The binder, an antibody Fv, covered a largely acidic surface of a HicB family type II toxin-antitoxin antitoxin from Chloroflexota, spanning a helix, neighboring strands and a short loop. All structures and binding outcomes here were computed predictions, not measurements.

Target sequence: MTQRFAISVALDDYGHLTGSVPALEGCAATGRDMEEMLERLEEEVKLQLTDRGEIDGDIELVGYDIRVV

Starting design: VH: EVQLVESGGDLVKPGGSLKLSCAASGFTFSKYWMSWVRQTPDKRLEWVATIKGDGSDTYYPDTVKGRFTISRDNAKNTLYLQMSSLKSEDTAMYYCTRFLGGSSSPGPTLRYWGQGTSVTVSS VL: NIMMTQSPSSLAVSAGEKVTMNCKSSQSLSYGSPPFINLAWYQQKPGQSPKLLIYWASKRASGVPDRFTGSGSGTDFTLTISSVQTEDLAVYYCHQSDYDGQFTFGGGTKLEIK

Numbering is sequential along each chain rather than by an antibody scheme. Binder residues are marked heavy or light, and all others are the target's. At the start, the heavy chain met the helix at Glu44, Leu47 and Asp51, the light chain lay across the strands, and both gripped the loop at Glu25 and Gly26. Each design was compared with the baseline, the best design up to that point.

## Design 1

Heavy glycine 101 to tyrosine was paired with light phenylalanine 36 to tyrosine. The glycine had grazed Glu44, and the phenylalanine had rested on Thr18 and Ser20. With these mutations, predicted binding weakened. No reliable pose emerged, but a large ring may have crowded CDR-H3 where glycine had left room.

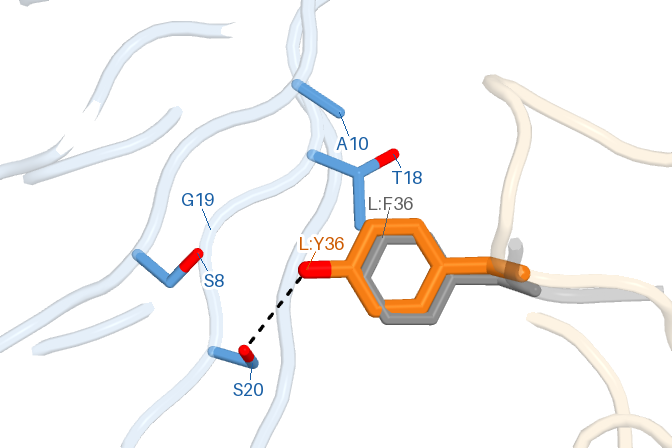
Light phenylalanine 36 to tyrosine near Thr18 and Ser20, with the old side chain gray, the new one orange and target residues blue. Only one of the repeated predictions is pictured each time, with dashes for its possible hydrogen bonds; only those that persist from model to model count as bonds in the text.

## Design 2

The mutations were heavy leucine 100 to threonine, heavy serine 103 to arginine and light proline 34 to tryptophan. The leucine had lain against Gly26, the serine had skimmed Glu43, Glu44 and Leu47, and the proline had brushed Ala10. Affinity was estimated to be lower than the baseline's. The pose was uncertain, though threonine plausibly covered Gly26 less well than leucine.

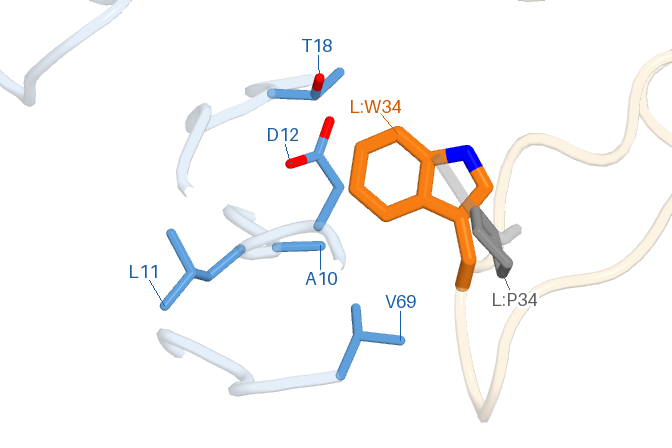
Light proline 34 to tryptophan near Ala10, Asp12 and Val69.

## Design 3

Heavy phenylalanine 27 to tyrosine accompanied light tyrosine 55 to arginine and light serine 62 to arginine. The phenylalanine had grazed Asp51. The framework tyrosine had covered Glu25 and Gly26, hydrogen bonding to the latter's backbone, while the serine's backbone bonded to Glu25. The predicted effect on binding was strongly unfavorable, with no dependable pose. Added positive charge may have been a poor substitute for a fitted aromatic ring.

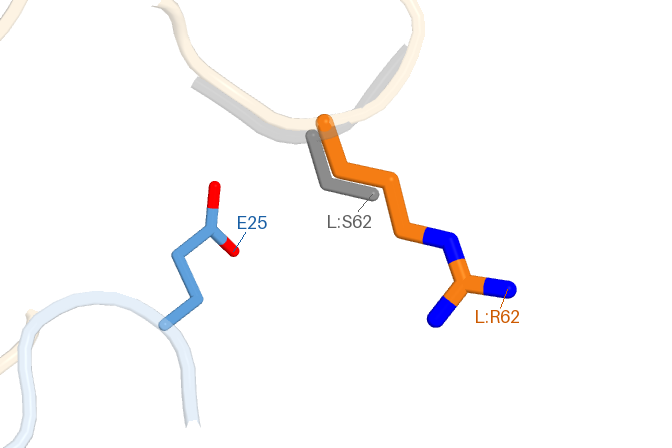
Light serine 62 to arginine beside Glu25, overlaid on the baseline pose.

## Design 4

Heavy phenylalanine 27 to tryptophan and heavy threonine 28 to asparagine altered CDR-H1. The phenylalanine had only brushed Asp51, whereas the threonine had hydrogen bonded to it through both backbone and side chain. This sequence was predicted to bind much more loosely. It could not be placed reliably, and either mutation might have disturbed the geometry those bonds needed.

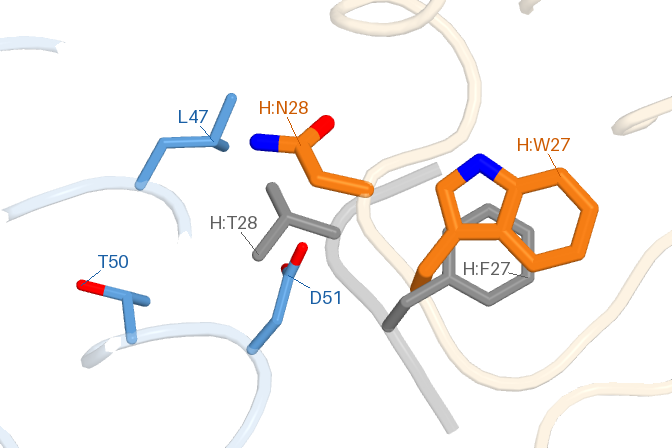
Heavy threonine 28 to asparagine and phenylalanine 27 to tryptophan near Leu47, Thr50 and Asp51.

## Design 5

Heavy leucine 100 to lysine came with light proline 34 to leucine, replacing the residues against Gly26 and at the edge of Ala10. This binder was expected to stick far worse than the baseline, and its pose was unresolved. As in design 2, both a nonpolar cover for Gly26 and a loop-stiffening proline were gone, and either could have mattered.

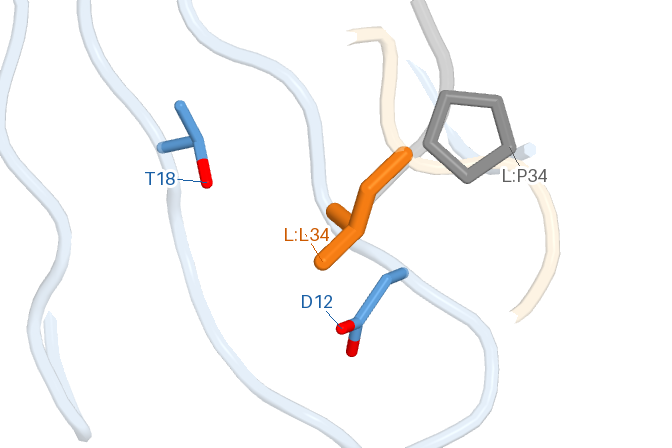
Light proline 34 to leucine near Asp12 and Thr18.

## Design 6

This design combined heavy arginine 111 to tyrosine, light proline 34 to threonine and light tryptophan 56 to tyrosine. The arginine had formed a salt bridge with Glu25, the proline had grazed Ala10, and the tryptophan had covered Gly26 and Ala28. With these mutations, modeled binding weakened sharply and no trustworthy pose remained. Giving up the charge pair and shrinking the ring may both have loosened the hold on the target's loop.

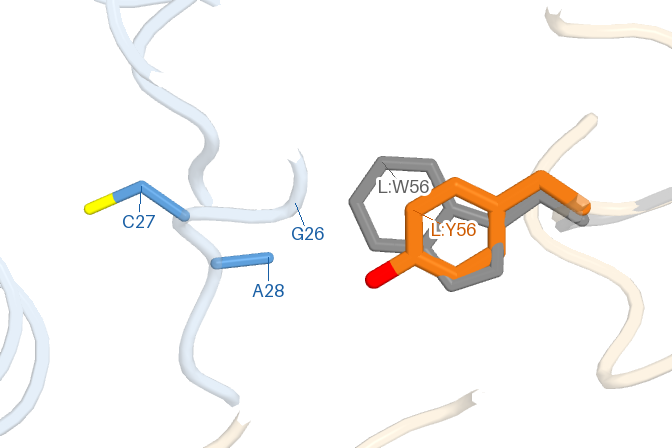
Light tryptophan 56 to tyrosine near Gly26, Cys27 and Ala28, overlaid on the baseline pose.

## Design 7

Heavy phenylalanine 27 to serine and heavy threonine 28 to aspartate replaced residues beside Asp51, the threonine being its hydrogen-bond partner. Light proline 34 to alanine changed the residue skimming Ala10. Estimated affinity fell far below the baseline's. The pose was uncertain, but a carboxylate facing Asp51 would probably be repelled. The starting design remained the baseline.

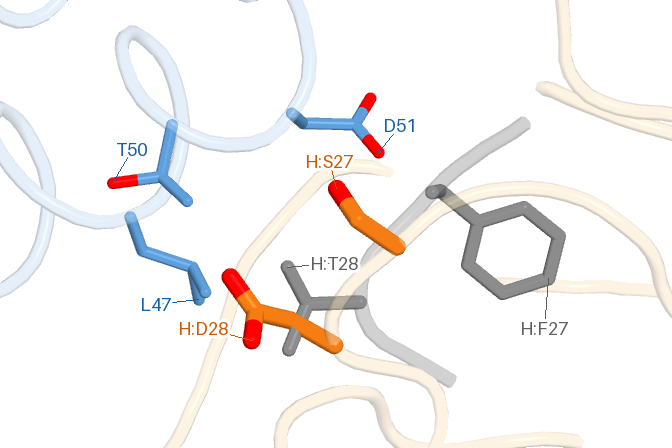
Heavy threonine 28 to aspartate and phenylalanine 27 to serine near Leu47, Thr50 and Asp51.

## Design 8

Light tyrosine 99 to arginine changed a CDR-L3 residue with no lasting target contact. The predicted effect on binding was favorable. The arginine formed a salt bridge with Asp12, while light Ser33 traded its contact with Asp12 for a hydrogen bond to the Leu11 backbone. The long, positive side chain apparently reached a charge that tyrosine had left unpaired. This became the baseline.

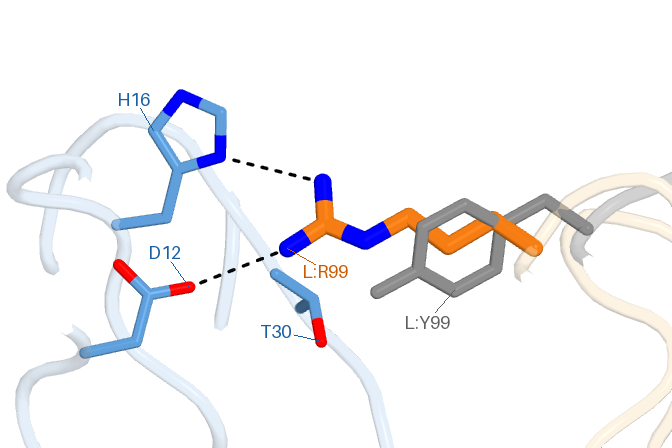
Light tyrosine 99 to arginine near Asp12, His16 and Thr30.

## Design 9

Heavy proline 108 to arginine and light proline 35 to glutamate replaced residues that had not steadily touched the target. The sequence was predicted to bind more tightly, and both mutations were kept. Light Glu35 formed a salt bridge with Arg67. Heavy Arg108 stayed out of contact, but heavy Ser104 settled against Glu44 with a backbone hydrogen bond and heavy Pro106 met Ala28. Light Ser33 lost its bond to Leu11. The new charge pair, a resettled CDR-H3 or both could explain the gain.

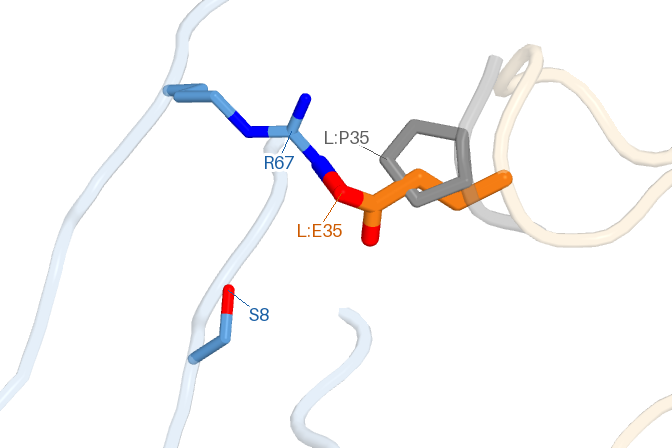
Light proline 35 to glutamate near Ser8 and Arg67.

## Design 10

Light tyrosine 31 to tryptophan enlarged a residue that had grazed Asp12. This binder was expected to stick about as well as the baseline. The tryptophan made no persistent contact, suggesting that extra aromatic surface had nothing to rest on. It was not kept.

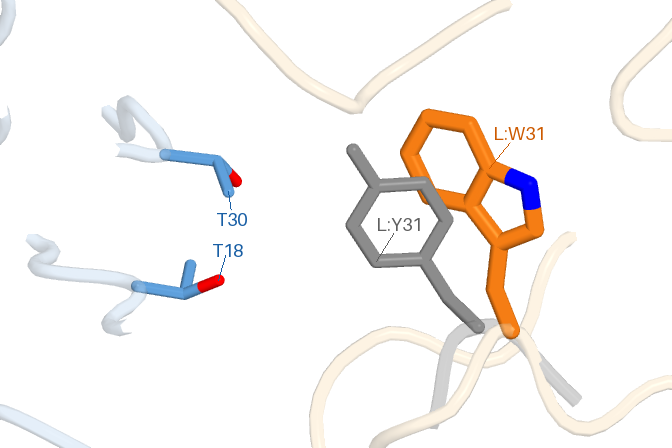
Light tyrosine 31 to tryptophan near Thr18 and Thr30.

## Design 11

Heavy serine 30 to aspartate changed a residue clear of the target, and heavy serine 103 to histidine changed one brushing Glu44. With this pair, predicted binding held steady. The aspartate stayed clear and the histidine still only brushed Glu44, so neither seemed to add anything. The baseline stood.

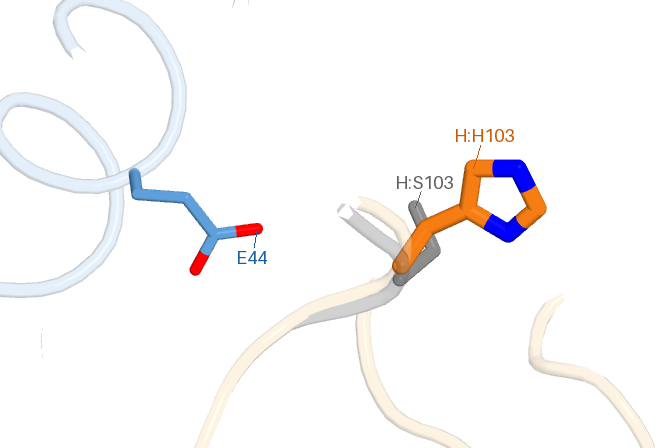
Heavy serine 103 to histidine beside Glu44.

## Design 12

Light serine 33 to asparagine lengthened a residue that now only skimmed Ala10. Estimated affinity was close to the baseline's. The asparagine reached Ala10, Asp12, Thr18 and Val69, but probably too lightly to matter, and was not adopted.

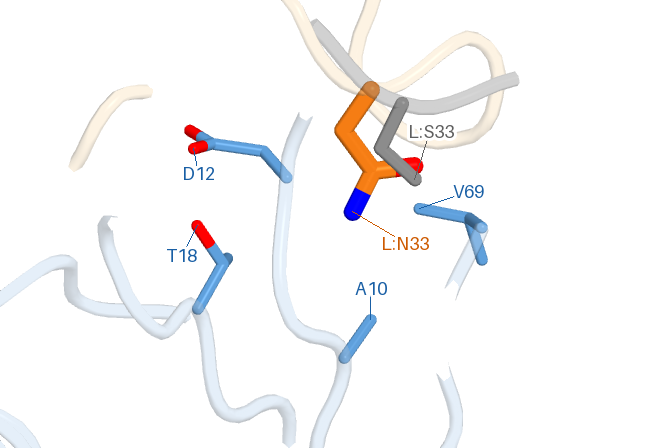
Light serine 33 to asparagine among Ala10, Asp12, Thr18 and Val69.

## Design 13

Heavy serine 30 to aspartate, away from the target, was combined with light serine 33 to asparagine, at the edge of Ala10. The predicted effect on binding was negligible. The aspartate again found no partner, and although the asparagine now rested on Val69, that contact seemed worth little. The baseline was unchanged.

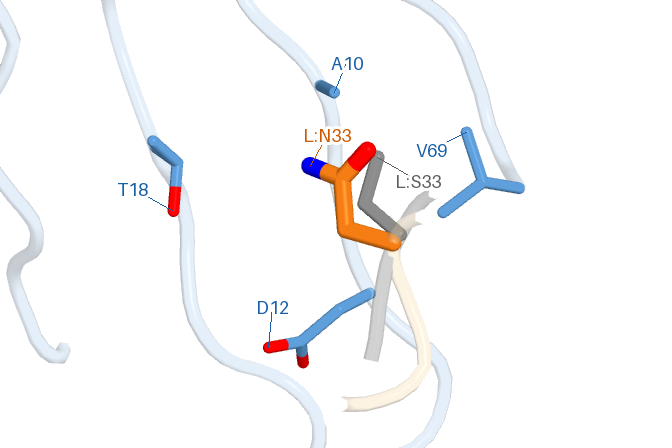
Light serine 33 to asparagine near Val69, with Ala10, Asp12 and Thr18.

## Design 14

The mutations were heavy serine 103 to glutamate, light phenylalanine 36 to leucine and light alanine 61 to arginine. The serine had grazed Glu44, the phenylalanine had covered Thr18 and Ser20, and the alanine had brushed Glu25. The sequence was predicted to bind about as tightly as the baseline, which stayed. Leucine kept Thr18 but lost Ser20, and both charged residues remained peripheral. These positions appeared tolerant, though opposing effects could have canceled.

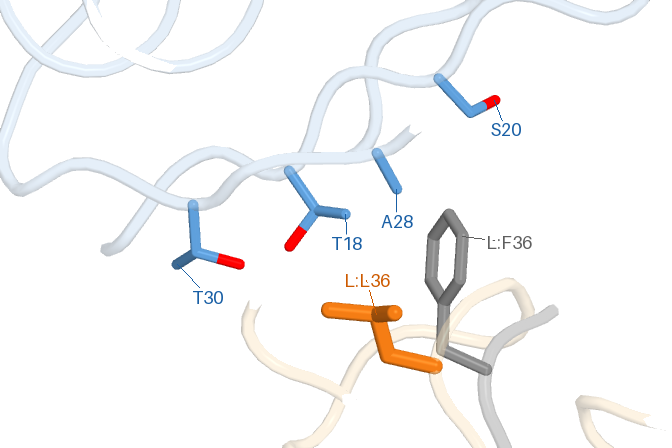
Light phenylalanine 36 to leucine near Thr18, Ser20 and Ala28.

## Design 15

Heavy tyrosine 32 to asparagine joined heavy serine 104 to glycine and light tryptophan 56 to leucine. The tyrosine had rested on Leu47 and hydrogen bonded to Asp51. The serine had lain against Arg40 and Glu44, its backbone bonding to the latter, and the tryptophan had covered Gly26 and Ala28. This binder was expected to stick far worse than the baseline. No credible pose emerged, perhaps because smaller side chains stripped contact from helix and loop at once.

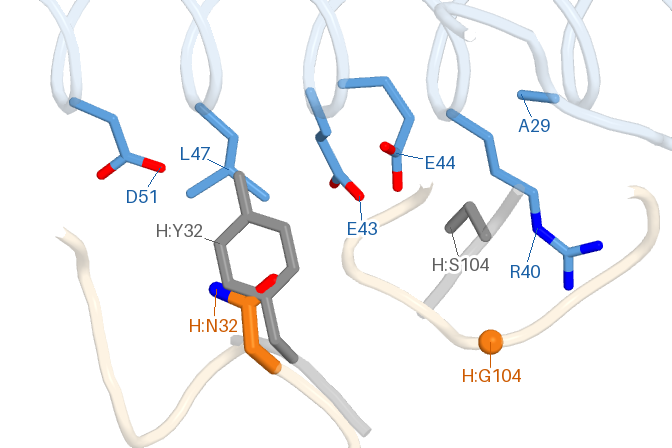
Heavy serine 104 to glycine and tyrosine 32 to asparagine near Arg40, Glu44, Leu47 and Asp51, overlaid on the baseline pose.

## Design 16

Heavy tryptophan 33 to tyrosine, at a position without steady contact, accompanied heavy serine 103 to histidine and light serine 33 to asparagine, which replaced residues grazing Glu44 and Ala10 respectively. With these mutations, predicted binding improved, and all were carried forward. The tyrosine stayed off the target, the histidine brushed Glu44, and the asparagine rested on Val69. The latter two had appeared in neutral designs, so the tyrosine or the combination may have helped indirectly, but the contacts did not show how.

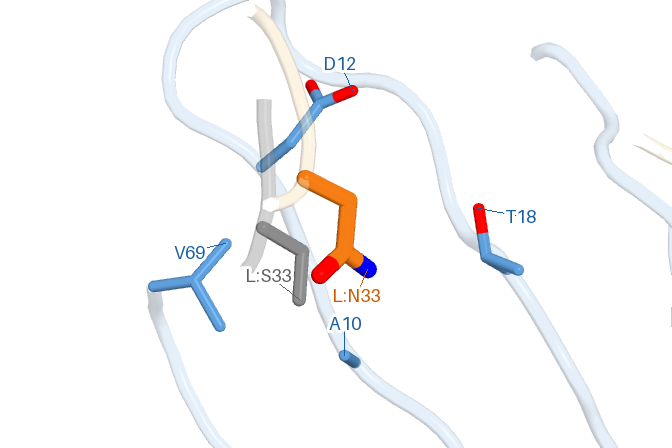
Light serine 33 to asparagine beside Ala10, Asp12, Thr18 and Val69.

## Design 17

Light serine 30 to leucine, light asparagine 38 to aspartate and light phenylalanine 103 to serine all changed residues lacking steady target contact. Affinity was estimated to be higher than the baseline's, making this the new baseline. The replacements made no steady contact either, leaving the gain unexplained, though altered loop support was one possibility.

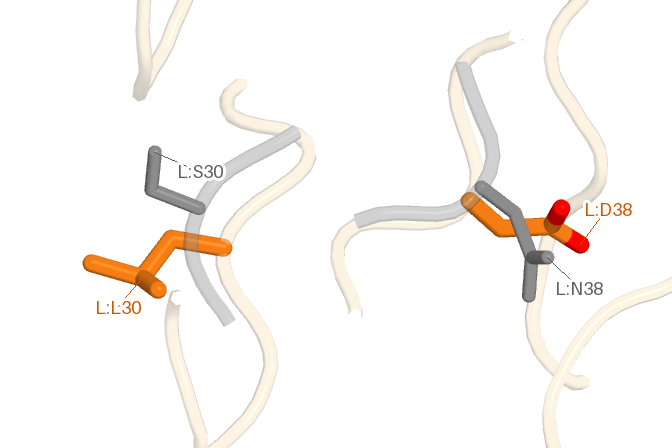
Light serine 30 to leucine and asparagine 38 to aspartate, with no target residue near enough to draw.

## Design 18

Heavy lysine 31 to isoleucine replaced a residue lying against Leu47. The predicted effect on binding was unfavorable. Isoleucine kept that contact, but heavy His103 lost a backbone hydrogen bond to Glu44. Lysine may have suited this acidic helix by offering both a nonpolar stem and a positive tip, and it was retained.

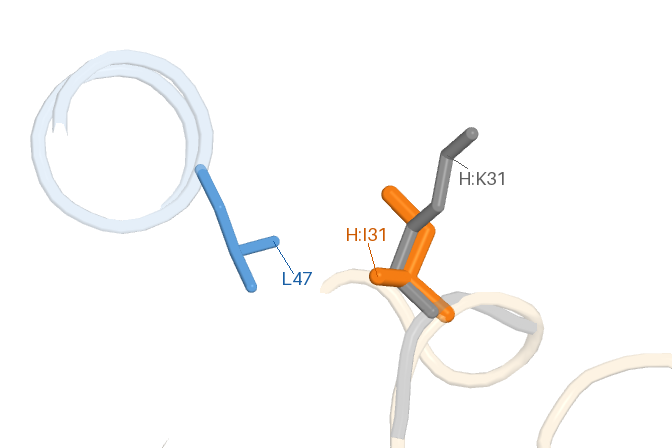
Heavy lysine 31 to isoleucine against Leu47.

## Final design and the target's preferences

Design 17, carrying the mutations from designs 8, 9, 16 and 17, was the best overall. Its modeled interface was confident, and it was predicted to bind far better than the start.

Final sequence: VH: EVQLVESGGDLVKPGGSLKLSCAASGFTFSKYYMSWVRQTPDKRLEWVATIKGDGSDTYYPDTVKGRFTISRDNAKNTLYLQMSSLKSEDTAMYYCTRFLGGHSSPGRTLRYWGQGTSVTVSS VL: NIMMTQSPSSLAVSAGEKVTMNCKSSQSLLYGNPEFIDLAWYQQKPGQSPKLLIYWASKRASGVPDRFTGSGSGTDFTLTISSVQTEDLAVYYCHQSDRDGQSTFGGGTKLEIK

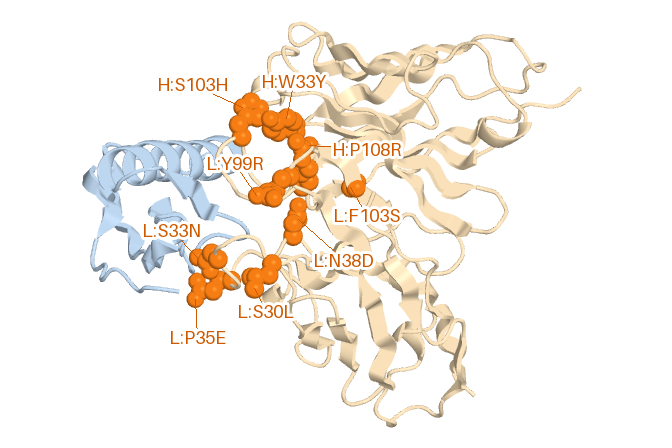
The whole final complex, with the target pale blue, the binder pale orange and side chains differing from the start as orange spheres.

On the target's helix, the predictions favored hydrogen-bond donors for Asp51, supplied by heavy Thr28 and Tyr32, and lysine over isoleucine at heavy 31 against Leu47. Glu44 was held by the backbone of heavy residues 102 to 105, suggesting that loop shape mattered more there than side-chain charge.

Around Glu25, Gly26 and Ala28, they favored broad aromatic or nonpolar cover from light Tyr55, light Trp56 and heavy Leu100, with heavy Arg111 pairing with Glu25. Across the strands, a hydrophobic residue at light 36 suited Thr18, and light Asn33 and Pro34 met Val69. At the edges, an acid at light 35 complemented Arg67. Arginine at light 99 gave the only gain attributable to one mutation, although its salt bridge to Asp12 was not among the final steady contacts.

The predictions argued against an acid facing Asp51, smaller replacements for the contacting aromatics at heavy 32 and light 56, and replacing heavy Phe27, Thr28 or Leu100 or light Pro34. Those warnings came from combined mutations with uncertain poses, so individual blame remained unresolved. Overall, the predictions favored preserving the central contacts while varying the residues around them.